Side-chain substitutions in a nanobody directed at a DUF3168 protein

The target is a DUF3168 domain-containing protein from Sphingomonadaceae.

Target sequence: MEEALRDLLLIAAPIAGVVGRRIDWGVRSQGSALPAITLHQIGGNPTMLLDGPADWERDRIQIDCLGRTYKASRDLADAIAGRRGVLVGYRGDHKGHRLRTFVVGRRSDNDSDTVGPVFRASIDVMIWHTPSPME

Starting nanobody, numbered sequentially along the chain: QVQLQESGGGLVQPGGSLRLSCAASGSNSIIKYMGWYRQDPGKGRELVALIFSDGIIDYAGSVKGRFTISRDNAKNTVYLEMSSLKPEDTAVYYCNALERRPGGYYEEFWGQGTQVTVSS

This is the structural model for those sequences.
Amino acid sequence: MEEALRDLLLIAAPIAGVVGRRIDWGVRSQGSALPAITLHQIGGNPTMLLDGPADWERDRIQIDCLGRTYKASRDLADAIAGRRGVLVGYRGDHKGHRLRTFVVGRRSDNDSDTVGPVFRASIDVMIWHTPSPME
Amino acid sequence: QVQLQESGGGLVQPGGSLRLSCAASGSNSIIKYMGWYRQDPGKGRELVALIFSDGIIDYAGSVKGRFTISRDNAKNTVYLEMSSLKPEDTAVYYCNALERRPGGYYEEFWGQGTQVTVSS
């Protein structure tokens, strides 16, 4: 699922035109180029028990849209979760996974790094996913 | 605001059957999926069955062939028909739903739970 989600964002023109390939799971280096996106798994019910998993799995992903200005972070978050955002009700197959995405929340804050202020727009997305059927 | 009310739990002998119901009230918004989770004391919640608004259904491997989920869209109600019950099925069963809120975001709701006990 992780690579499928990252690639889905990478191929979206409104996102790629702003961040290029700066979409990464986990932490980014201090002072690295902005705008950028970081992805964090912040909740997933373990469905893997000794009895076997359900076919569909659910993960909660935090998507951090980072910019040197409030507007930069906000515009990037709008491309993902705004009215026509890439992950607003997305349903499709990608990179061998069938995905259904639901935007469940959005928040803003700010921080700093060695270069200066960092504005963050965070989006919480619930992702149901299952391996695509084999042909 | 959506409220979920479970019913139909109880005590049953091994091999027996129960039907759980979960009624959603308090909103006319689109409910994208409903489902059932269960929880043993001291453990996390486990997905039991899931039904999306477009009719796609899934089950935990441990209940396939024994449990059936269904949905009455007119009543915003989901059902779990449980048959061939085993002592391992003893748990609190929680109804769960995802509703689209005004403003375009989704919110997840949980019921209060209903106890199912399978014992001789």
């Amino acid at each position: 699922m992780e690579e499928a989600l990252r690639d889905l964002l990478l191929i979206a023109a409104p996102i790629a035109g702003v961040v290029g390939r700066r979409i990464d799971w986990g932490v980014r280096s201090q002072g690295s180029a902005l705008p950028a996106i970081t992805l964090h798994q912040i909740g997933g019910n373990p469905t893997m028990l000794l009895d076997g998993p359900a076919d569909w799995e659910r993960d909660r992903i935090q998507i951090d849209c980072l910019g040197r200005t409030y507007k930069a972070s906000r515009d990037l978050a709008d491309a993902i979760a705004g009215r026509r955002g890439v992950l607003v009700g997305y349903r499709g197959d990608h990179k061998g996974h069938r995905l259904r995405t639901f935007v469940v929340g959005r928040r803003s804050d700010n921080d700093s790094d060695t270069v200066g202020p960092v504005f963050r727009a965070s989006i919480d997305v619930m992702i149901w996913h299952t391996p695509s059927p084999m042909e | 605001q959506v409220q979920l009310q479970e019913s139909g739990g109880g005590l049953v002998q091994p091999g027996g059957s129960l039907r759980l119901s979960c009624a959603a009230s308090g909103s006319n918004s689109i409910i994208k999926y409903m489902g059932w989770y269960r929880q043993d004391p001291g453990k996390g919640r486990e997905l039991v069955a899931l039904i999306f608004s477009d009719g796609i259904i899934d089950y935990a491997g441990s209940v396939k062939g024994r449990f059936t989920i269904s949905r009455d869209n007119a009543k915003n109600t989901v059902y779990l028909e449980m048959s061939s019950l085993k002592p391992e099925d003893t748990a609190v069963y929680y109804c769960n739903a995802l509703e689209r809120r005004p403003g375009g975001y989704y919110e997840e709701f949980w019921g209060q739970g209903t106890q199912v006990t399978v014992s001789s």

None of these binders has been made or assayed, and all structures and binding effects are predictions.

The first mutant combines Lys32Trp, Tyr33Arg and Glu108Met, and it comes out behind the starting template in the prediction. In the template, Lys32 and Tyr33 lie against target Phe102, Tyr33 also meets target Met126 and Trp128, and Glu108 forms a salt bridge with target Arg58. The mutant has no reliable pose. Putting a charge on a hydrophobic patch and removing an ion pair are plausible costs, but they cannot be separated.

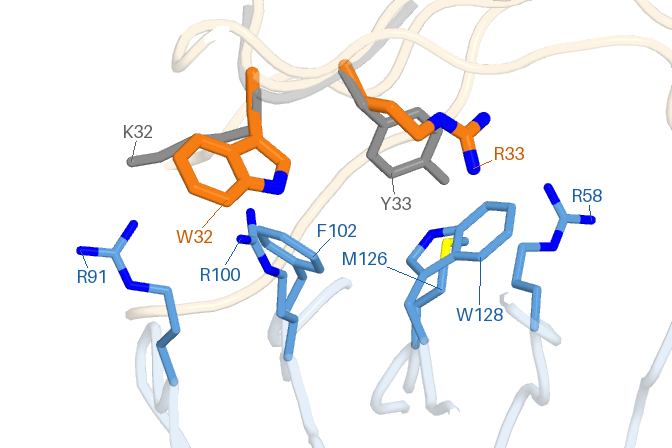
Tyr33Arg and Lys32Trp, overlaid on the template's pose near target Phe102, Met126 and Trp128, with old side chains gray, new ones orange and target residues blue. Dashes in these pictures mark polar contacts in a single prediction; the text follows the consensus of the predictions, so the two can differ.

Tyr33Phe, Ile57Thr and Gly104Pro together are predicted to be beneficial, and this mutant becomes the template. Phe33 stays against target Trp128 but loses the tyrosine's hydrogen bond to it and the contacts with Phe102 and Met126. Position 57 makes no persistent contact before or after. Pro104 reaches target Ala81, Gly82 and Val88, where glycine had no lasting hold. Proline may also stiffen CDR3, although no single substitution can be credited.

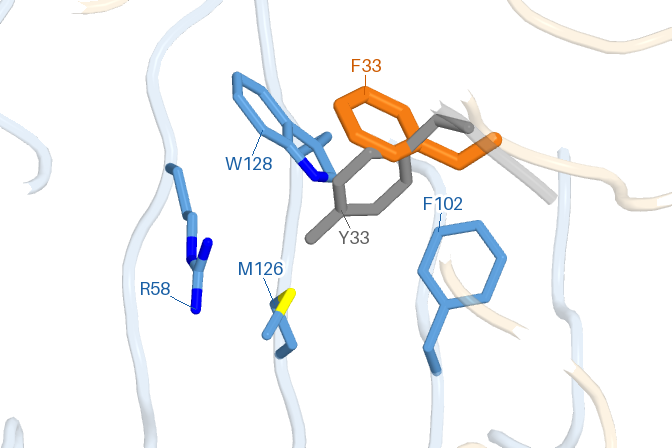
Tyr33Phe beside target Arg58, Phe102, Met126 and Trp128.

With Asp58Gly, the mutant comes out ahead in the prediction and is carried forward. The binder's aspartate hydrogen-bonds to the backbone of target Asp55 and Trp56, but also holds its negative charge close to Asp55. Glycine only grazes these residues, while the backbone of binder Tyr59 gains a hydrogen bond to Asp55. Relief of repulsion and crowding probably outweighs the lost bonds.

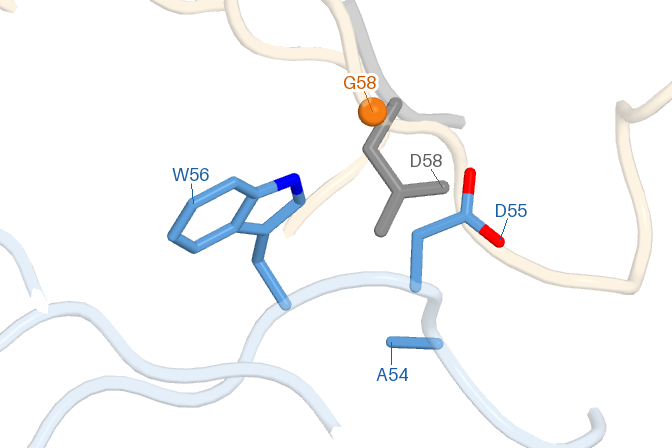
Asp58Gly beside target Ala54, Asp55 and Trp56.

Leu98Val is predicted to be neutral, so leucine stays. The shorter side chain in CDR3 keeps target Phe102 but no longer reaches Met126, suggesting that this second contact is dispensable.

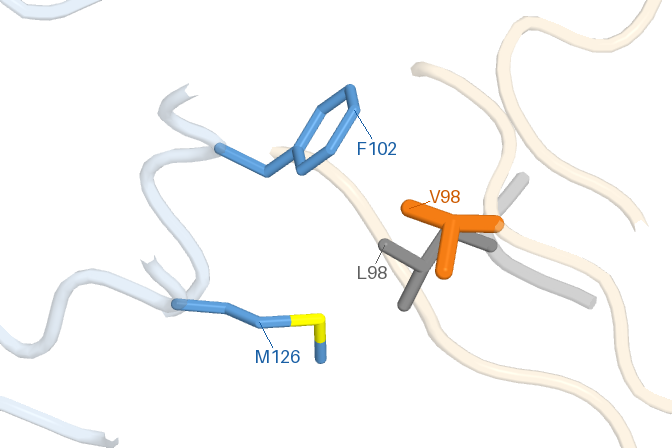
Leu98Val beside target Phe102 and Met126.

For Gly58Ala the predicted effect is deleterious, and glycine is retained. The added methyl group rests on target Trp56, but binder Leu50 loses its own contact with that ring. Since alanine is uncharged, the preference for glycine seems to involve space or backbone geometry as well as charge.

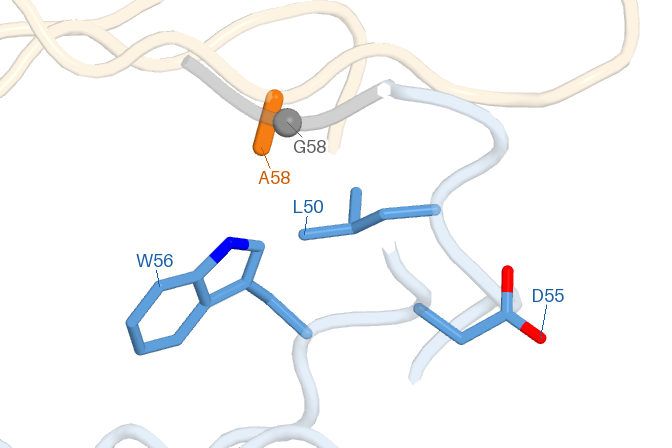
Gly58Ala beside target Leu50, Asp55 and Trp56.

Tyr106Asn comes out ahead in the prediction, giving a new template. Asparagine preserves the contact with target Phe102 and the main-chain hydrogen bond to target Val103, and its amide adds a bond to the Val103 backbone. Binder Lys32 and Phe33 regain Phe102, and Phe33 regains Met126. A small polar side chain appears to suit this exposed strand backbone, and may let CDR1 settle closer.

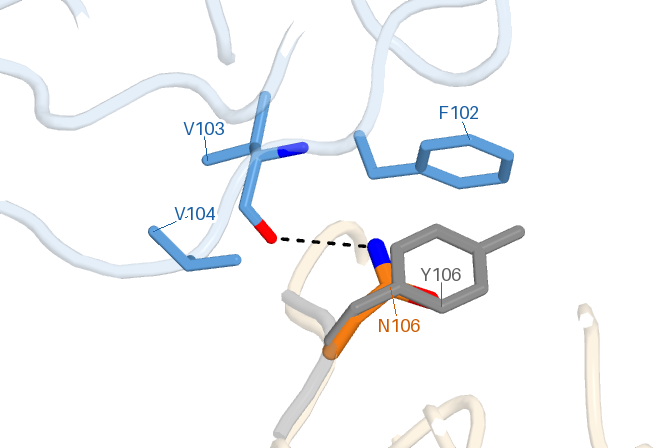
Tyr106Asn beside target Phe102, Val103 and Val104.

Ile56Glu leaves the prediction essentially level and is not adopted. The binder's isoleucine lies against target Trp56 and Arg100, whereas glutamate keeps Trp56 and forms salt bridges with Arg98 and Arg100. The cost of stripping water from the charges may cancel what their pairing gains.

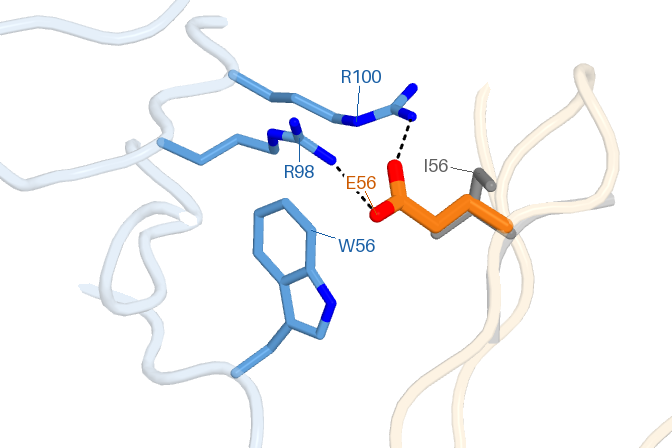
Ile56Glu beside target Trp56, Arg98 and Arg100.

The combination of Lys32Gln, Ile56Glu, Pro102Ser and Tyr105Ile is predicted to be beneficial, and all four enter the template. Gln32 keeps target Phe102, Glu56 again pairs with the two arginines, and binder position 102 remains without a lasting contact. Ile105 lies on target Val103 and Val104, where tyrosine covered Val103, Gly105 and Arg106. Because Ile56Glu is neutral alone, the gain presumably needs at least one of the others, perhaps through removal of the lysine's charge near a basic surface.

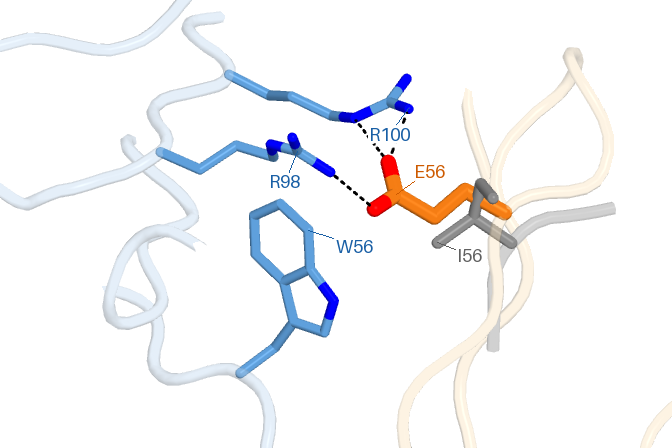
Ile56Glu with target Trp56, Arg98 and Arg100.

Ile105Val is neutral in the prediction, and the template is unchanged. Valine gives up target Val103 but holds Val104, so a smaller branched side chain apparently suffices here.

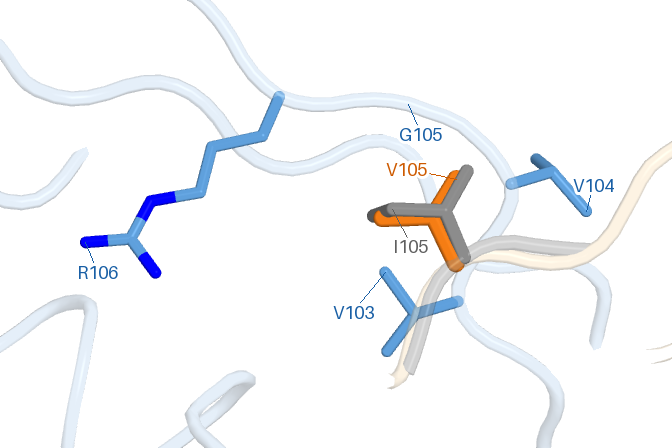
Ile105Val beside target Val103, Val104, Gly105 and Arg106.

A mutant carrying Phe52Ser, Thr57Met, Gly58Asp and Arg100Leu falls far behind in the prediction and is set aside. In the template, Phe52 lies among target Trp56, Arg100, Phe102 and Trp128, while the other substituted residues only brush the target. No dependable pose emerges for the mutant. Loss of the aromatic ring and return of the unfavorable Asp58 are the likeliest causes.

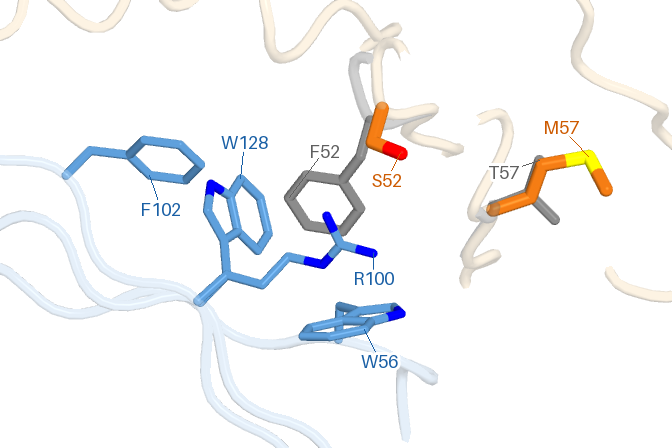
Phe52Ser and Thr57Met, overlaid on the template's pose near target Trp56, Arg100, Phe102 and Trp128.

Asn96Trp is predicted to be strongly deleterious and is not kept. The binder's asparagine scarcely meets target Arg58. Tryptophan reaches target Trp128 and binder Glu108 gains Met126, but Phe33 loses Met126. The bulky ring may disturb the existing packing, although these shifts hardly explain so large an effect.

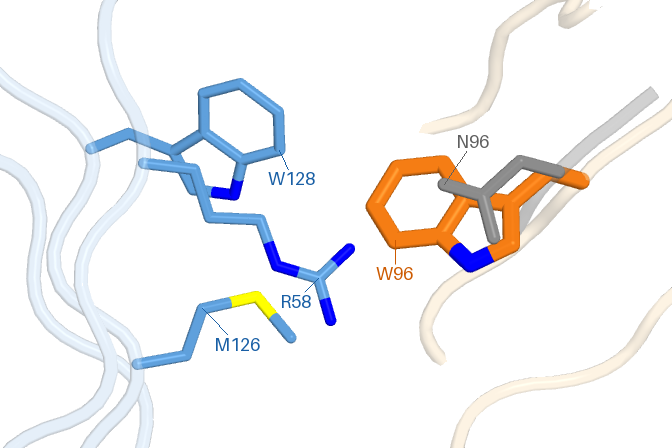
Asn96Trp beside target Arg58, Met126 and Trp128.

Together, Gln32Glu, Phe33Tyr, Phe52Val and Asp54Ser come out far behind in the prediction, leaving the template in place. The mutant cannot be positioned with confidence. It lacks both the Phe52 ring and the carboxylate of Asp54, which pairs with target Arg91 and Arg100. These losses seem more likely to matter than Tyr33, which the starting design accommodates, but none is isolated.

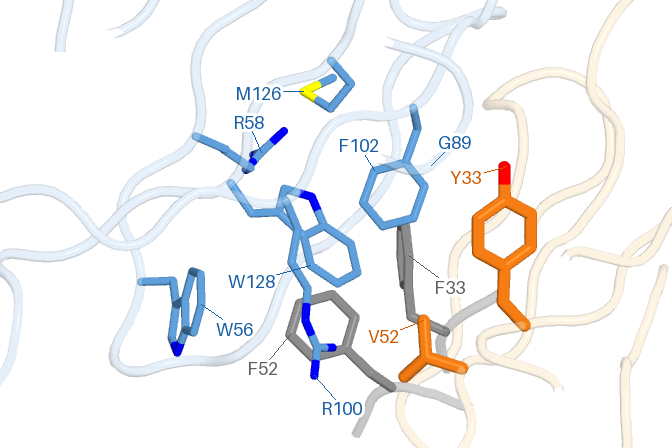
Phe52Val and Phe33Tyr near target Trp56, Arg100, Phe102, Met126 and Trp128.

For Phe33Arg, Ile105Arg and Asn106Asp combined, the predicted effect is strongly deleterious, and the template stands. The pose is again uncertain. Arginines replace side chains that cover hydrophobic residues on an already arginine-rich face of the target. Aspartate, unlike asparagine, also cannot donate a side-chain hydrogen bond to the backbone of target Val103. Any of these could contribute.

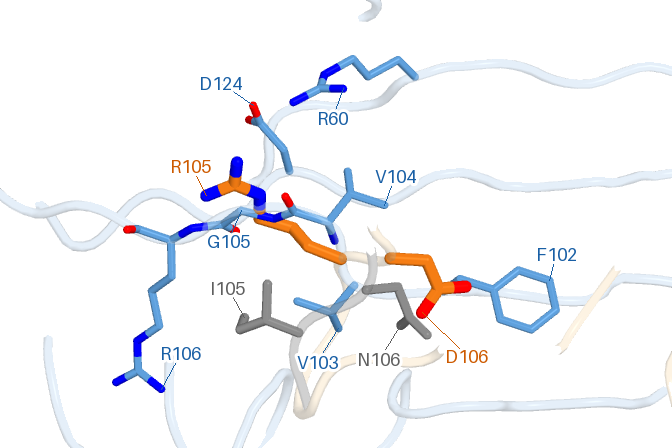
Ile105Arg and Asn106Asp, overlaid on the template's pose along target Phe102 to Arg106.

The mutant with Phe33Leu, Thr57Val, Pro104Lys and Ile105Tyr comes out behind in the prediction and is not carried forward. Leu33 keeps target Trp128 but loses Phe102 and Met126, and Lys104 abandons the proline's contacts with target Gly82 and Val88. Tyr105 spreads across target Val103 to Arg106, and Val57 gains a backbone hydrogen bond to target Trp56. These additions apparently fail to offset the losses.

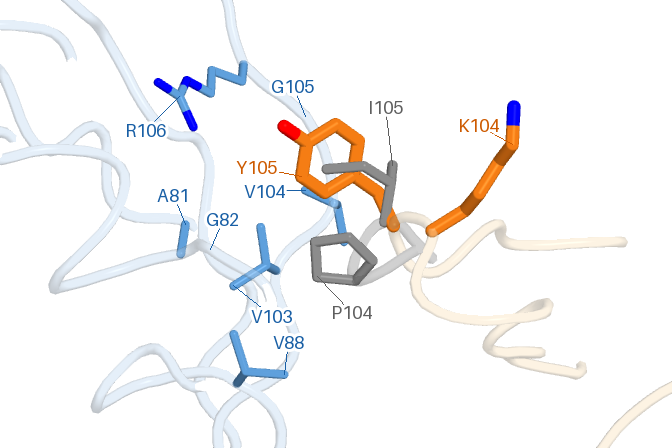
Ile105Tyr and Pro104Lys near target Gly82, Val88 and Val103 to Arg106.

Pro104Asp makes no appreciable predicted difference, so proline remains. Aspartate keeps target Val88 and loses Gly82, while binder Asn96 gains a hydrogen bond to target Arg58. The proline ring therefore seems inessential in this template.

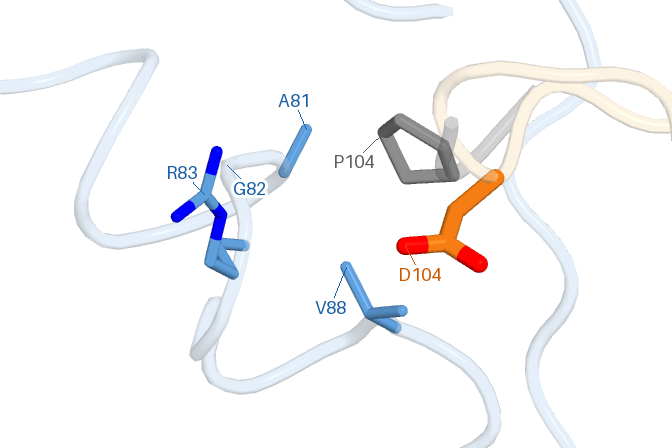
Pro104Asp beside target Ala81, Gly82, Arg83 and Val88.

The best design comes out far ahead of the starting nanobody in the prediction, with a confidently modelled interface. It carries Lys32Gln, Tyr33Phe, Ile56Glu, Ile57Thr, Asp58Gly, Pro102Ser, Gly104Pro, Tyr105Ile and Tyr106Asn.

Its sequence is: QVQLQESGGGLVQPGGSLRLSCAASGSNSIIQFMGWYRQDPGKGRELVALIFSDGETGYAGSVKGRFTISRDNAKNTVYLEMSSLKPEDTAVYYCNALERRSGPINEEFWGQGTQVTVSS

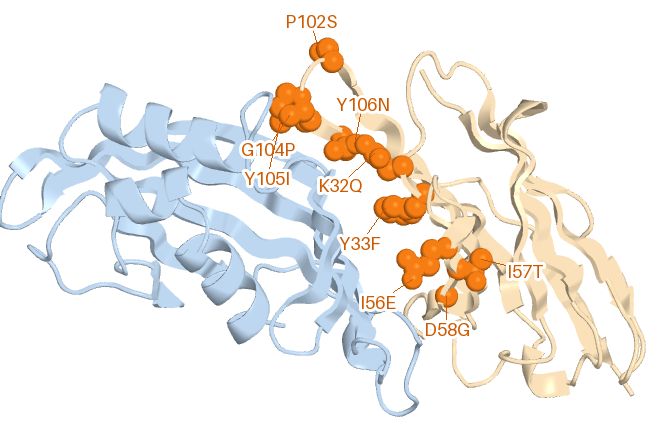
The final complex, with the target pale blue, the binder pale orange and side chains that differ from the start as orange spheres.

The predictions favor a binder that covers the hydrophobic patch of target Trp56, Phe102, Met126 and Trp128 with aromatic rings at positions 33 and 52, supported by Leu47, Leu50 and leucine or valine at 98. Around this patch, the favored design meets charge with opposite charge: binder Asp54 with target Arg91 and Arg100, Glu108 with Arg58, and Lys64 with Asp55. The further salt bridges of Glu56 bring no predicted gain alone.

The clearest single preferences are for glycine at binder position 58, next to target Asp55 and Trp56, and asparagine at 106, bonded to the backbone of target Val103. Position 104 accepts proline or aspartate, and 105 accepts isoleucine or valine. The predictions argue against aspartate or alanine at 58 and tryptophan at 96. On the weaker evidence of combined substitutions, they also disfavor arginine at 33 and small side chains in place of Phe52.